The target was a four helix bundle protein from Cytophagales, and the surface covered by the binder was mostly helical. Aromatic side chains formed a broad hydrophobic patch there, bordered by polar residues, many of them acidic. The binder was a helical minibinder of 78 residues.

Target sequence: MDDLEKRLKMFMLRCVKVCRTLPKEYEAQHFAHQLIRSSSSAAANFRAVRRGRSQKEFFAKLSVTLEELDESLFWLETIVFTEIVPERRLKELIDEGYQVLKILSKSRKTVSD

Starting binder sequence: MLSREEEIADILIEYLKAIAKKGGLKRAKKDVQFFLELMSAYAKNGSTESARRRFKRLKKYFVKRVKRLLEDYEEERR

Computed backbone of the complex, before any changes:
Amino acid sequence: MDDLEKRLKMFMLRCVKVCRTLPKEYEAQHFAHQLIRSSSSAAANFRAVRRGRSQKEFFAKLSVTLEELDESLFWLETIVFTEIVPERRLKELIDEGYQVLKILSKSRKTVSD
Amino acid sequence: MLSREEEIADILIEYLKAIAKKGGLKRAKKDVQFFLELMSAYAKNGSTESARRRFKRLKKYFVKRVKRLLEDYEEERR
Repeated sequence: MDDLEKRLKMFMLRCVKVCRTLPKEYEAQHFAHQLIRSSSSAAANFRAVRRGRSQKEFFAKLSVTLEELDESLFWLETIVFTEIVPERRLKELIDEGYQVLKILSKSRKTVSD
Repeated sequence: MLSREEEIADILIEYLKAIAKKGGLKRAKKDVQFFLELMSAYAKNGSTESARRRFKRLKKYFVKRVKRLLEDYEEERR
């Protein structure tokens, strides 16, 4: 779990870095704003998971983390498909996002049992 | 007030309007197909049941807005 907080923070920071390089055109900036919001929310909610005082609070914060990470991956794939950024540039970031998603999804399932 | 999924659908519609203006309706329809495929994938394979429901709702709102966009575009042609 300790490494996951760092990985999600780094994922968010890499999303911010990608957004800085996007064209200033209206549509690219729309997608960038959404990606920054969702990735930042995922990182922040997971930090709160580490500091939760109850199993109920833990489960709720982890659930939000997963939903925001899913949305982040949706925006990254949208940016690739619309050809704003070539796939090769984002492939590693997207793969990292899915890896973290799998781990967090398993953690959430364990807590719900 | 608008749900998050309605906000996302609106964002994608604004993108499609911009693409249709620059590249025509054929280009916009291609992107619609991609968005539908992506939303379907997340509705089926999302990490939680809540996420799968979110993307199912997103797809519903998006389809409704696309139909309205296409109807408006056809009225302007004539």

The binder's first helix lay over target F31 and W75, and its second over target F74, T78 and F81. The following loop and third helix met an acidic stretch formed by target E67, D70 and E71. All structures and binding effects described here were computed, not measured in a laboratory. Each variant was made from, and compared with, the baseline, meaning the best design up to that point.

## Variant 1: I11Q/Y15V/F35E/S50R

According to the model, I11Q/Y15V/F35E/S50R likely diminished binding greatly. In the starting design, binder I11 rested on target F31 and Q34, binder Y15 on target E27, F31 and T82, and binder F35 on target T78. Binder S50 hydrogen-bonded to target E67. The variant could not be placed reliably on the target. Stripping nonpolar surface from two helices was a plausible cause, but no single replacement could be blamed, and none was kept.

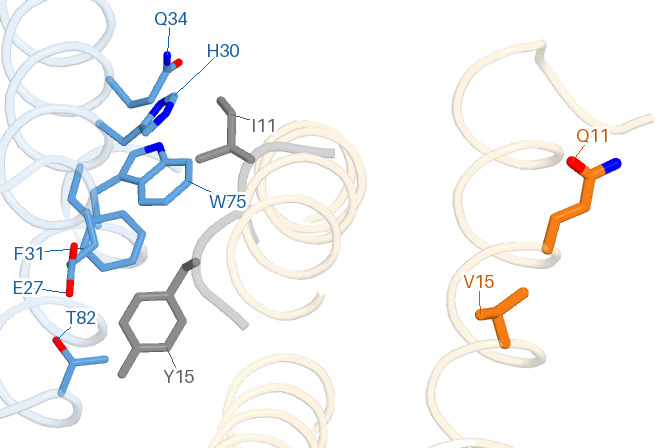
I11Q and Y15V, overlaid on the earlier pose near target E27, F31, Q34 and T82, with old side chains gray, new ones orange and target residues blue. Only one of the repeated predictions is pictured each time, with dashes for its possible hydrogen bonds; the text follows the consensus of the predictions, so the two can differ.

## Variant 2: Y15F

For binding to the target, Y15F was predicted to be strongly detrimental. The replacement removed only the hydroxyl from the first-helix ring that lay against target E27, F31 and T82, yet no dependable complex emerged. The tyrosine had shown no hydrogen bond to the target, so its contacts did not explain the loss. The baseline kept Y15.

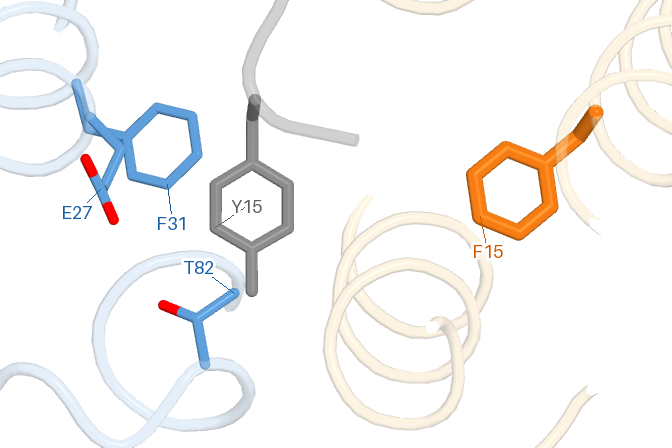
Y15F, overlaid on the earlier pose beside target E27, F31 and T82.

## Variant 3: A18T

The A18T replacement sharply reduced predicted affinity for the target. Binder A18, in the first helix, had only grazed target E27, and with threonine there the binding arrangement became uncertain. A beta-branched side chain suits a helix less well than alanine, which may have mattered, but so slight a contact offered little explanation. The replacement was dropped.

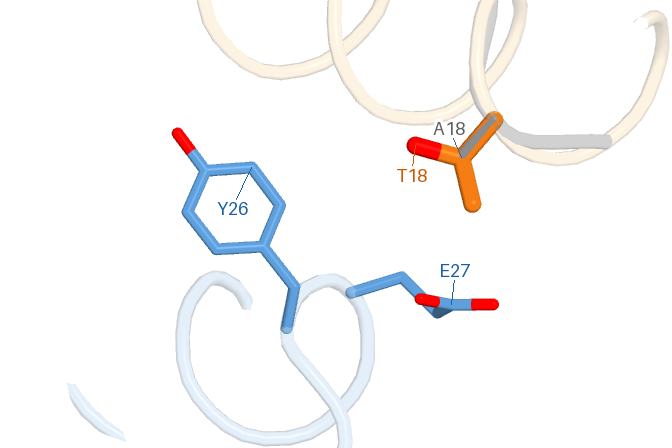
A18T, superimposed on the earlier pose near target Y26 and E27.

## Variant 4: I8E/L12E/Y15V/L38M

The binder bearing I8E/L12E/Y15V/L38M fell far short of the baseline in the predictions. Binder I8 and L12 had covered target W75, with L12 and Y15 also meeting target F31, while binder L38 lay on target F74 and E77. The model found no convincing fit for the variant. Pressing glutamates against aromatic rings probably carried a high desolvation cost, though their effect was not separated from the other replacements. The starting design remained the baseline.

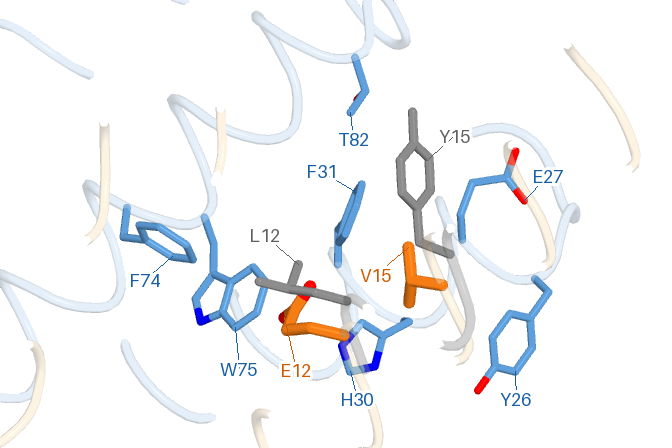
Y15V and L12E, with target residues including E27, F31, F74 and W75.

## Variant 5: Y42H

From what the model said, Y42H likely enhanced binding. In the binder's second helix, Y42 had leaned on target L73 and F74 and hydrogen-bonded to target Y98 and the F74 backbone. Histidine stayed against target F74 and formed a hydrogen bond to target E77 instead. Its smaller, polar ring seemed well suited to a spot where aromatic and acidic surfaces met.

Farther away, binder R27 gained a hydrogen bond to the backbone of target T82, binder K30 a salt bridge to target E83, and binder F35 a contact with target T82. Binder R4 stopped packing against target R37. The benefit may therefore have included a broader resettling of the interface. Y42H was carried forward.

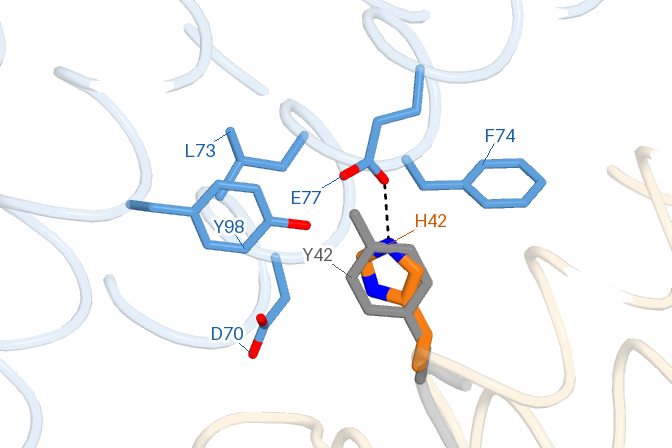
Y42H among target D70, L73, F74, E77 and Y98.

## Variant 6: L12V/Y15R/S47R/S50D

For modelled binding, L12V/Y15R/S47R/S50D was severely detrimental. Binder L12 had nestled among target F31, F74 and W75, with binder Y15 also covering target F31. Binder S47 and S50 had hydrogen-bonded to target D70 and E67, respectively. The new complex was too uncertain to read contacts from. Poorer aromatic coverage and repulsion between binder D50 and target E67 were both possible causes. The set was discarded.

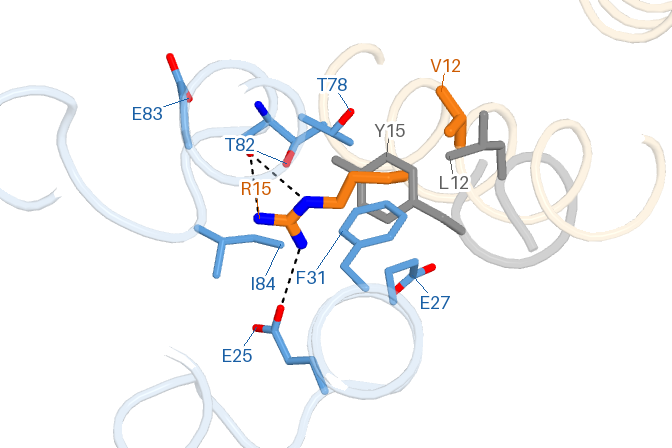
Y15R and L12V, with target residues including E27, F31, T78 and T82.

## Variant 7: S47H

The S47H replacement reduced computed affinity for the target. From the binder's loop, S47 had touched target L101 and held target D70 through both side-chain and backbone hydrogen bonds. Histidine lay instead along target L101, K102 and S105, with a backbone hydrogen bond to the last of these. Although binder H42 picked up a bond to target D70, the new contacts apparently did not make up for the serine's close grip on that carboxylate. S47 stayed.

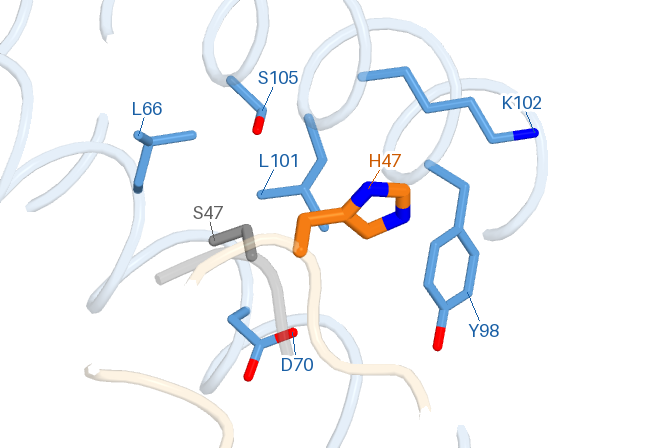
S47H, with target L66, D70, L101, K102 and S105.

## Variant 8: Y15F

The binder bearing Y15F, this time alongside H42, was predicted to perform like the baseline. Phenylalanine kept the tyrosine's contacts with target E27, F31 and T82, and binder I11 gained one with target W75. The hydroxyl thus appeared dispensable here, although removing it from the starting design had been very costly. The effect evidently depended on the rest of the binder. With no gain, the replacement was not adopted at this step.

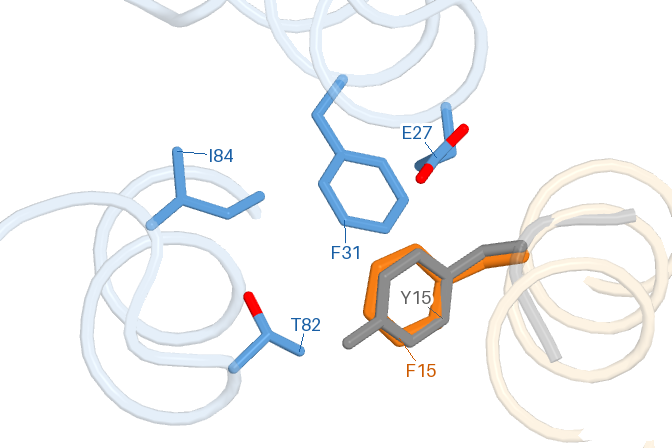
Y15F beside target E27, F31, T82 and I84.

## Variant 9: D31T

According to the model, D31T likely had no effect on binding. Binder D31, in the second helix, had only brushed target F81 and T82, whereas threonine settled against F81. Binder F55 also reached target D70, but the polar links from binder K22, R27 and K30 to target E27, T82 and E83, respectively, disappeared. Gains and losses may have cancelled, or those links may have contributed little. The baseline was unchanged.

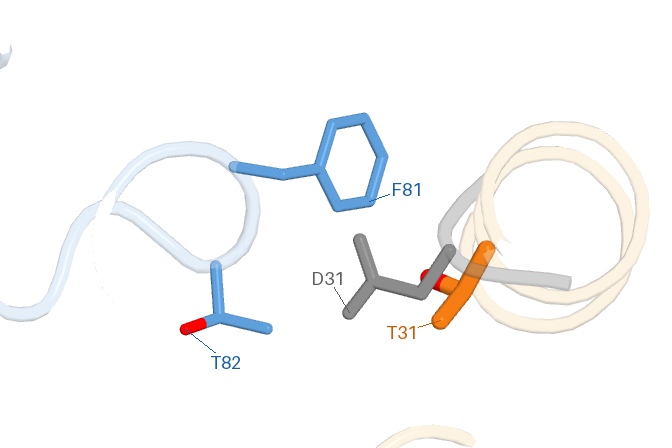
D31T next to target F81 and T82.

## Variant 10: A18F

For binding to the target, A18F was predicted to be neutral. The binder's alanine had been resting on target E27, and the larger ring reached target Y26 instead. Binder I11 exchanged its contact with target F31 for one with target W75 and a backbone hydrogen bond to target H30, while binder T48 left target R108. The added bulk seemed to redistribute contacts without improving them, and A18 was retained.

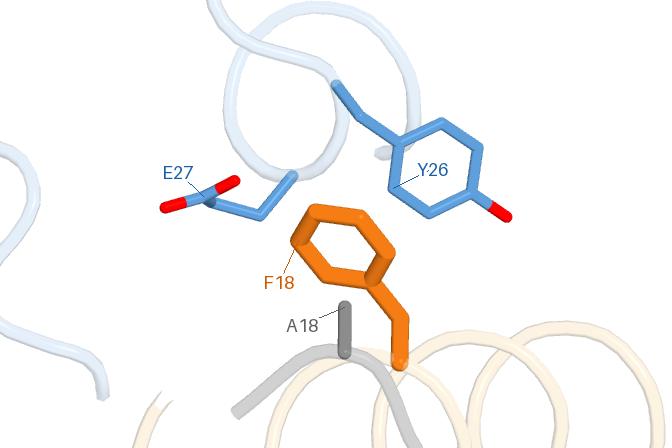
A18F near target Y26 and E27.

## Variant 11: A51S

The A51S replacement enhanced predicted affinity for the target. In the binder's third helix, A51 had been just within reach of target E67 and D70. Serine added a hydroxyl that hydrogen-bonded to target D70. Nearby, binder S47 gained packing against target L66, and binder T48 a hydrogen bond to target E67. A small donor probably suited this acidic stretch because it extended the polar network without crowding it. A51S joined Y42H in the baseline.

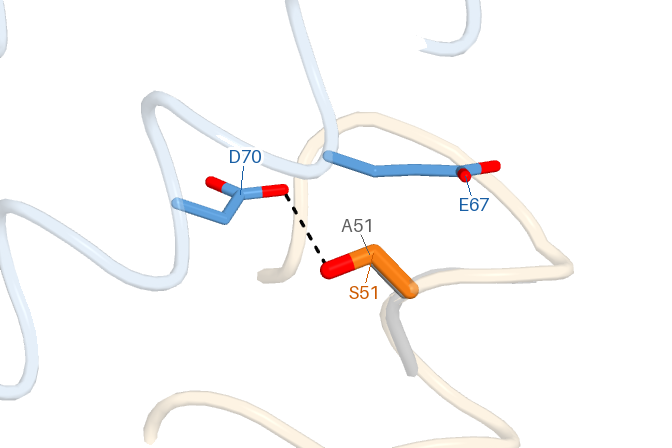
A51S beside target E67 and D70.

## Variant 12: K30E/L38R/S51A/F55M

The binder bearing K30E/L38R/S51A/F55M underperformed the baseline by a wide margin in the model. Returning binder position 51 to alanine removed its hydrogen bond to target D70. Binder M55 made no lasting contact where F55 had covered target F74. Binder R38 still lay on target F74 and replaced the leucine's packing against target E77 with a salt bridge, while binder position 30 traded a faint contact with target E83 for one with target F81.

Elsewhere, binder F34 gained target T78, but binder R27 and F35 lost target T82 and binder H42 lost target L73. Undoing A51S probably accounted for part of the decline, and the rest could not be assigned. The new salt bridge did not rescue the set, which was rejected.

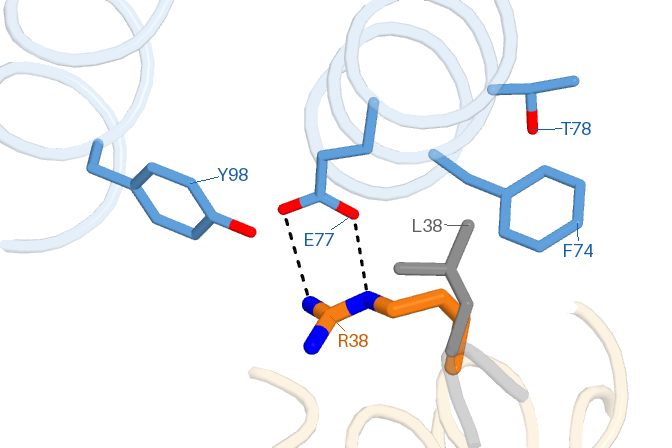
L38R among target F74, E77, T78 and Y98.

## Variant 13: F35L

From what the model said, F35L likely left binding unchanged. Binder F35 had rested on target T78 and T82 from the second helix, while leucine only skimmed T78. That this lighter contact carried no clear cost suggested that an aromatic ring was not essential here. The baseline kept F35.

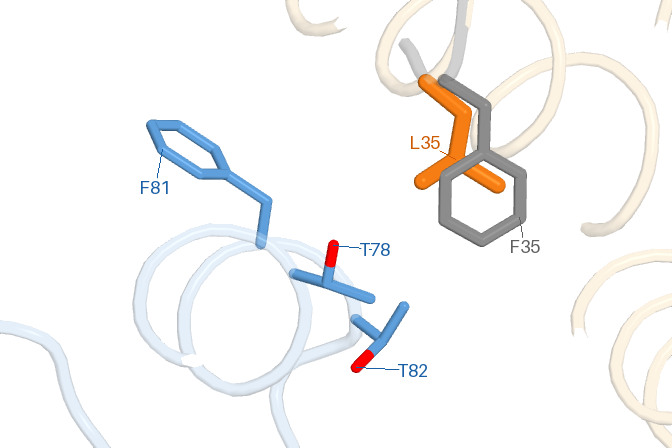
F35L near target T78, F81 and T82.

## Variant 14: S3T

For computed binding, S3T was neutral. This position lay in the loop at the binder's N-terminus, where neither serine nor threonine made a persistent contact with the target, so the extra methyl group presumably had little to act on. A distant new contact between binder F55 and target D70 brought no evident benefit, and the replacement was set aside.

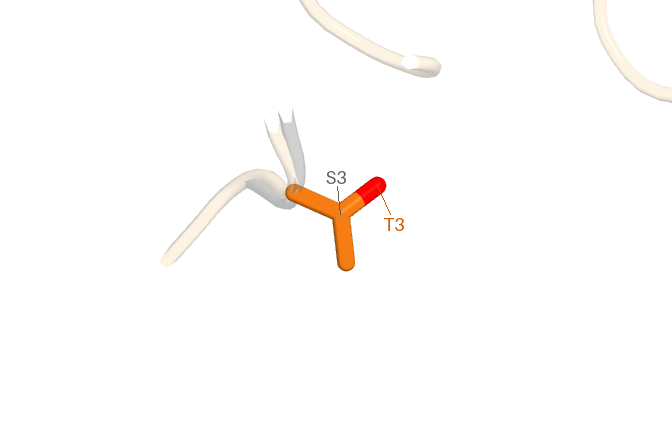
S3T, with no target residue close enough to be drawn.

## Variant 15: Y15F/F34A/F35L/S50N

Together, the Y15F/F34A/F35L/S50N replacements enhanced predicted affinity for the target. Binder F15 kept the contacts with target E27, F31 and T82 and added target I84. Despite their smaller size, binder A34 still met target F81, and binder L35 met target T78 and T82. Binder N50 preserved the serine's hydrogen bond to target E67 and also packed against it. In addition, binder D31 and L38 gained contacts with target T82 and T78, respectively, and binder S47 bonded to the backbone of target L66.

Trimming two neighboring rings may have let the second helix sit more snugly. However, Y15F and F35L had brought no gain alone, and F34A and S50N were never tested singly, so the credit belonged to the combination. All four were carried forward.

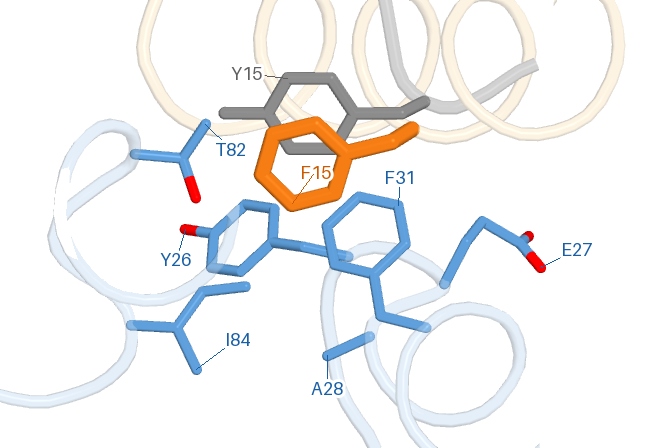
Y15F, with target residues including E27, F31, T82 and I84.

## Variant 16: E14F

The binder bearing E14F performed like the baseline in the predictions. Binder E14, in the first helix, had made only glancing contact with target E27, whereas phenylalanine spread across target Y26, E27 and H30. This rim of the site may have been too polar or exposed to reward extra hydrophobic coverage. E14 was kept.

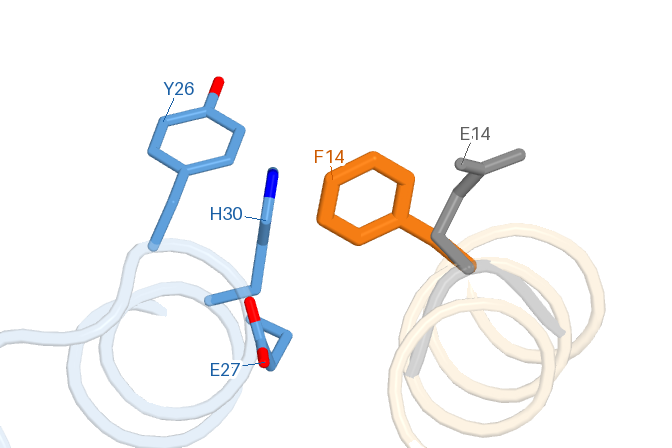
E14F beside target Y26, E27 and H30.

## Variant 17: H42V

According to the model, H42V likely diminished binding severely. Binder H42 had lain against target L73 and F74 while hydrogen-bonding to target E77, and the variant had no trustworthy bound arrangement. Valine is shorter, beta-branched and unable to form a side-chain hydrogen bond, so it probably lacked the reach and polarity that both histidine and tyrosine had offered. H42 remained.

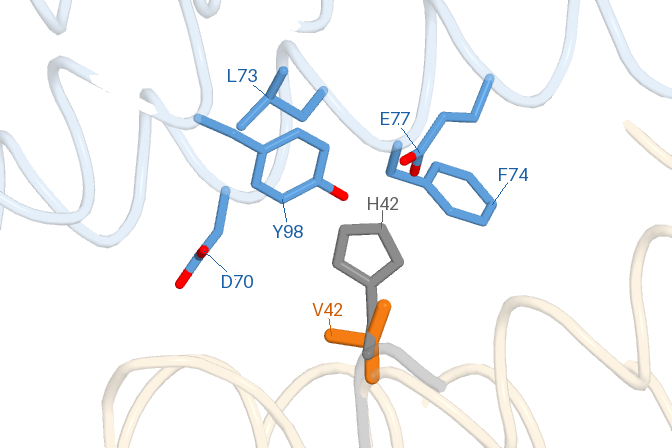
H42V, overlaid on the earlier pose among target D70, L73, F74, E77 and Y98.

## The resulting design and the target's preferences

The best design overall was variant 15, which carried Y15F/F34A/F35L/Y42H/S50N/A51S relative to the start. It was predicted to bind far better than the starting design, and its interface was modelled with confidence.

Final binder sequence: MLSREEEIADILIEFLKAIAKKGGLKRAKKDVQALLELMSAHAKNGSTENSRRRFKRLKKYFVKRVKRLLEDYEEERR

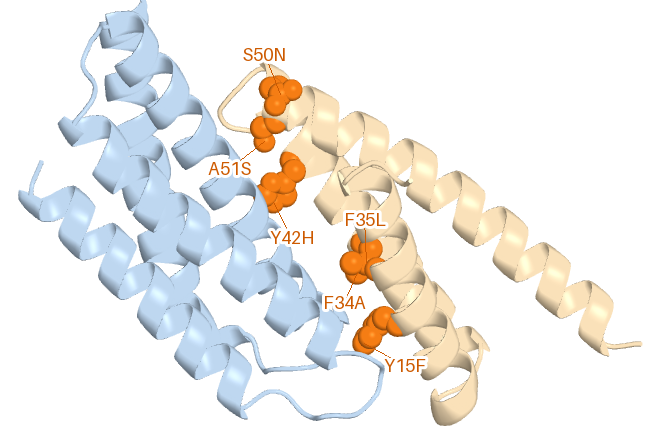
The whole final complex, with the target pale blue, the binder pale orange and the side chains that differ from the start as orange spheres.

The predictions favored continuous nonpolar cover over the target's aromatic patch. Binder I8, I11, L12 and an aromatic ring at position 15 covered the region around target F31 and W75, while binder L38, M39, F55 and L58 surrounded target F74. Near target T78, F81 and T82, the smaller binder residues A34 and L35 sufficed as part of the final combination.

Along the acidic border, the predictions favored compact hydrogen-bonding side chains: binder H42 for target E77, binder S47 and S51 for target D70, and binder T48 and N50 for target E67. Binder R4 and R54 formed salt bridges with target E71, though neither was varied.

The changes to avoid, by these predictions, were valine at binder position 42, a bulky residue at 47 and, at least in the starting design, threonine at 18. Sets that put charged side chains into the binder's hydrophobic face also fared badly, although those replacements were never isolated. Extra rings at binder positions 14 and 18 reached the target's rim but brought no predicted gain.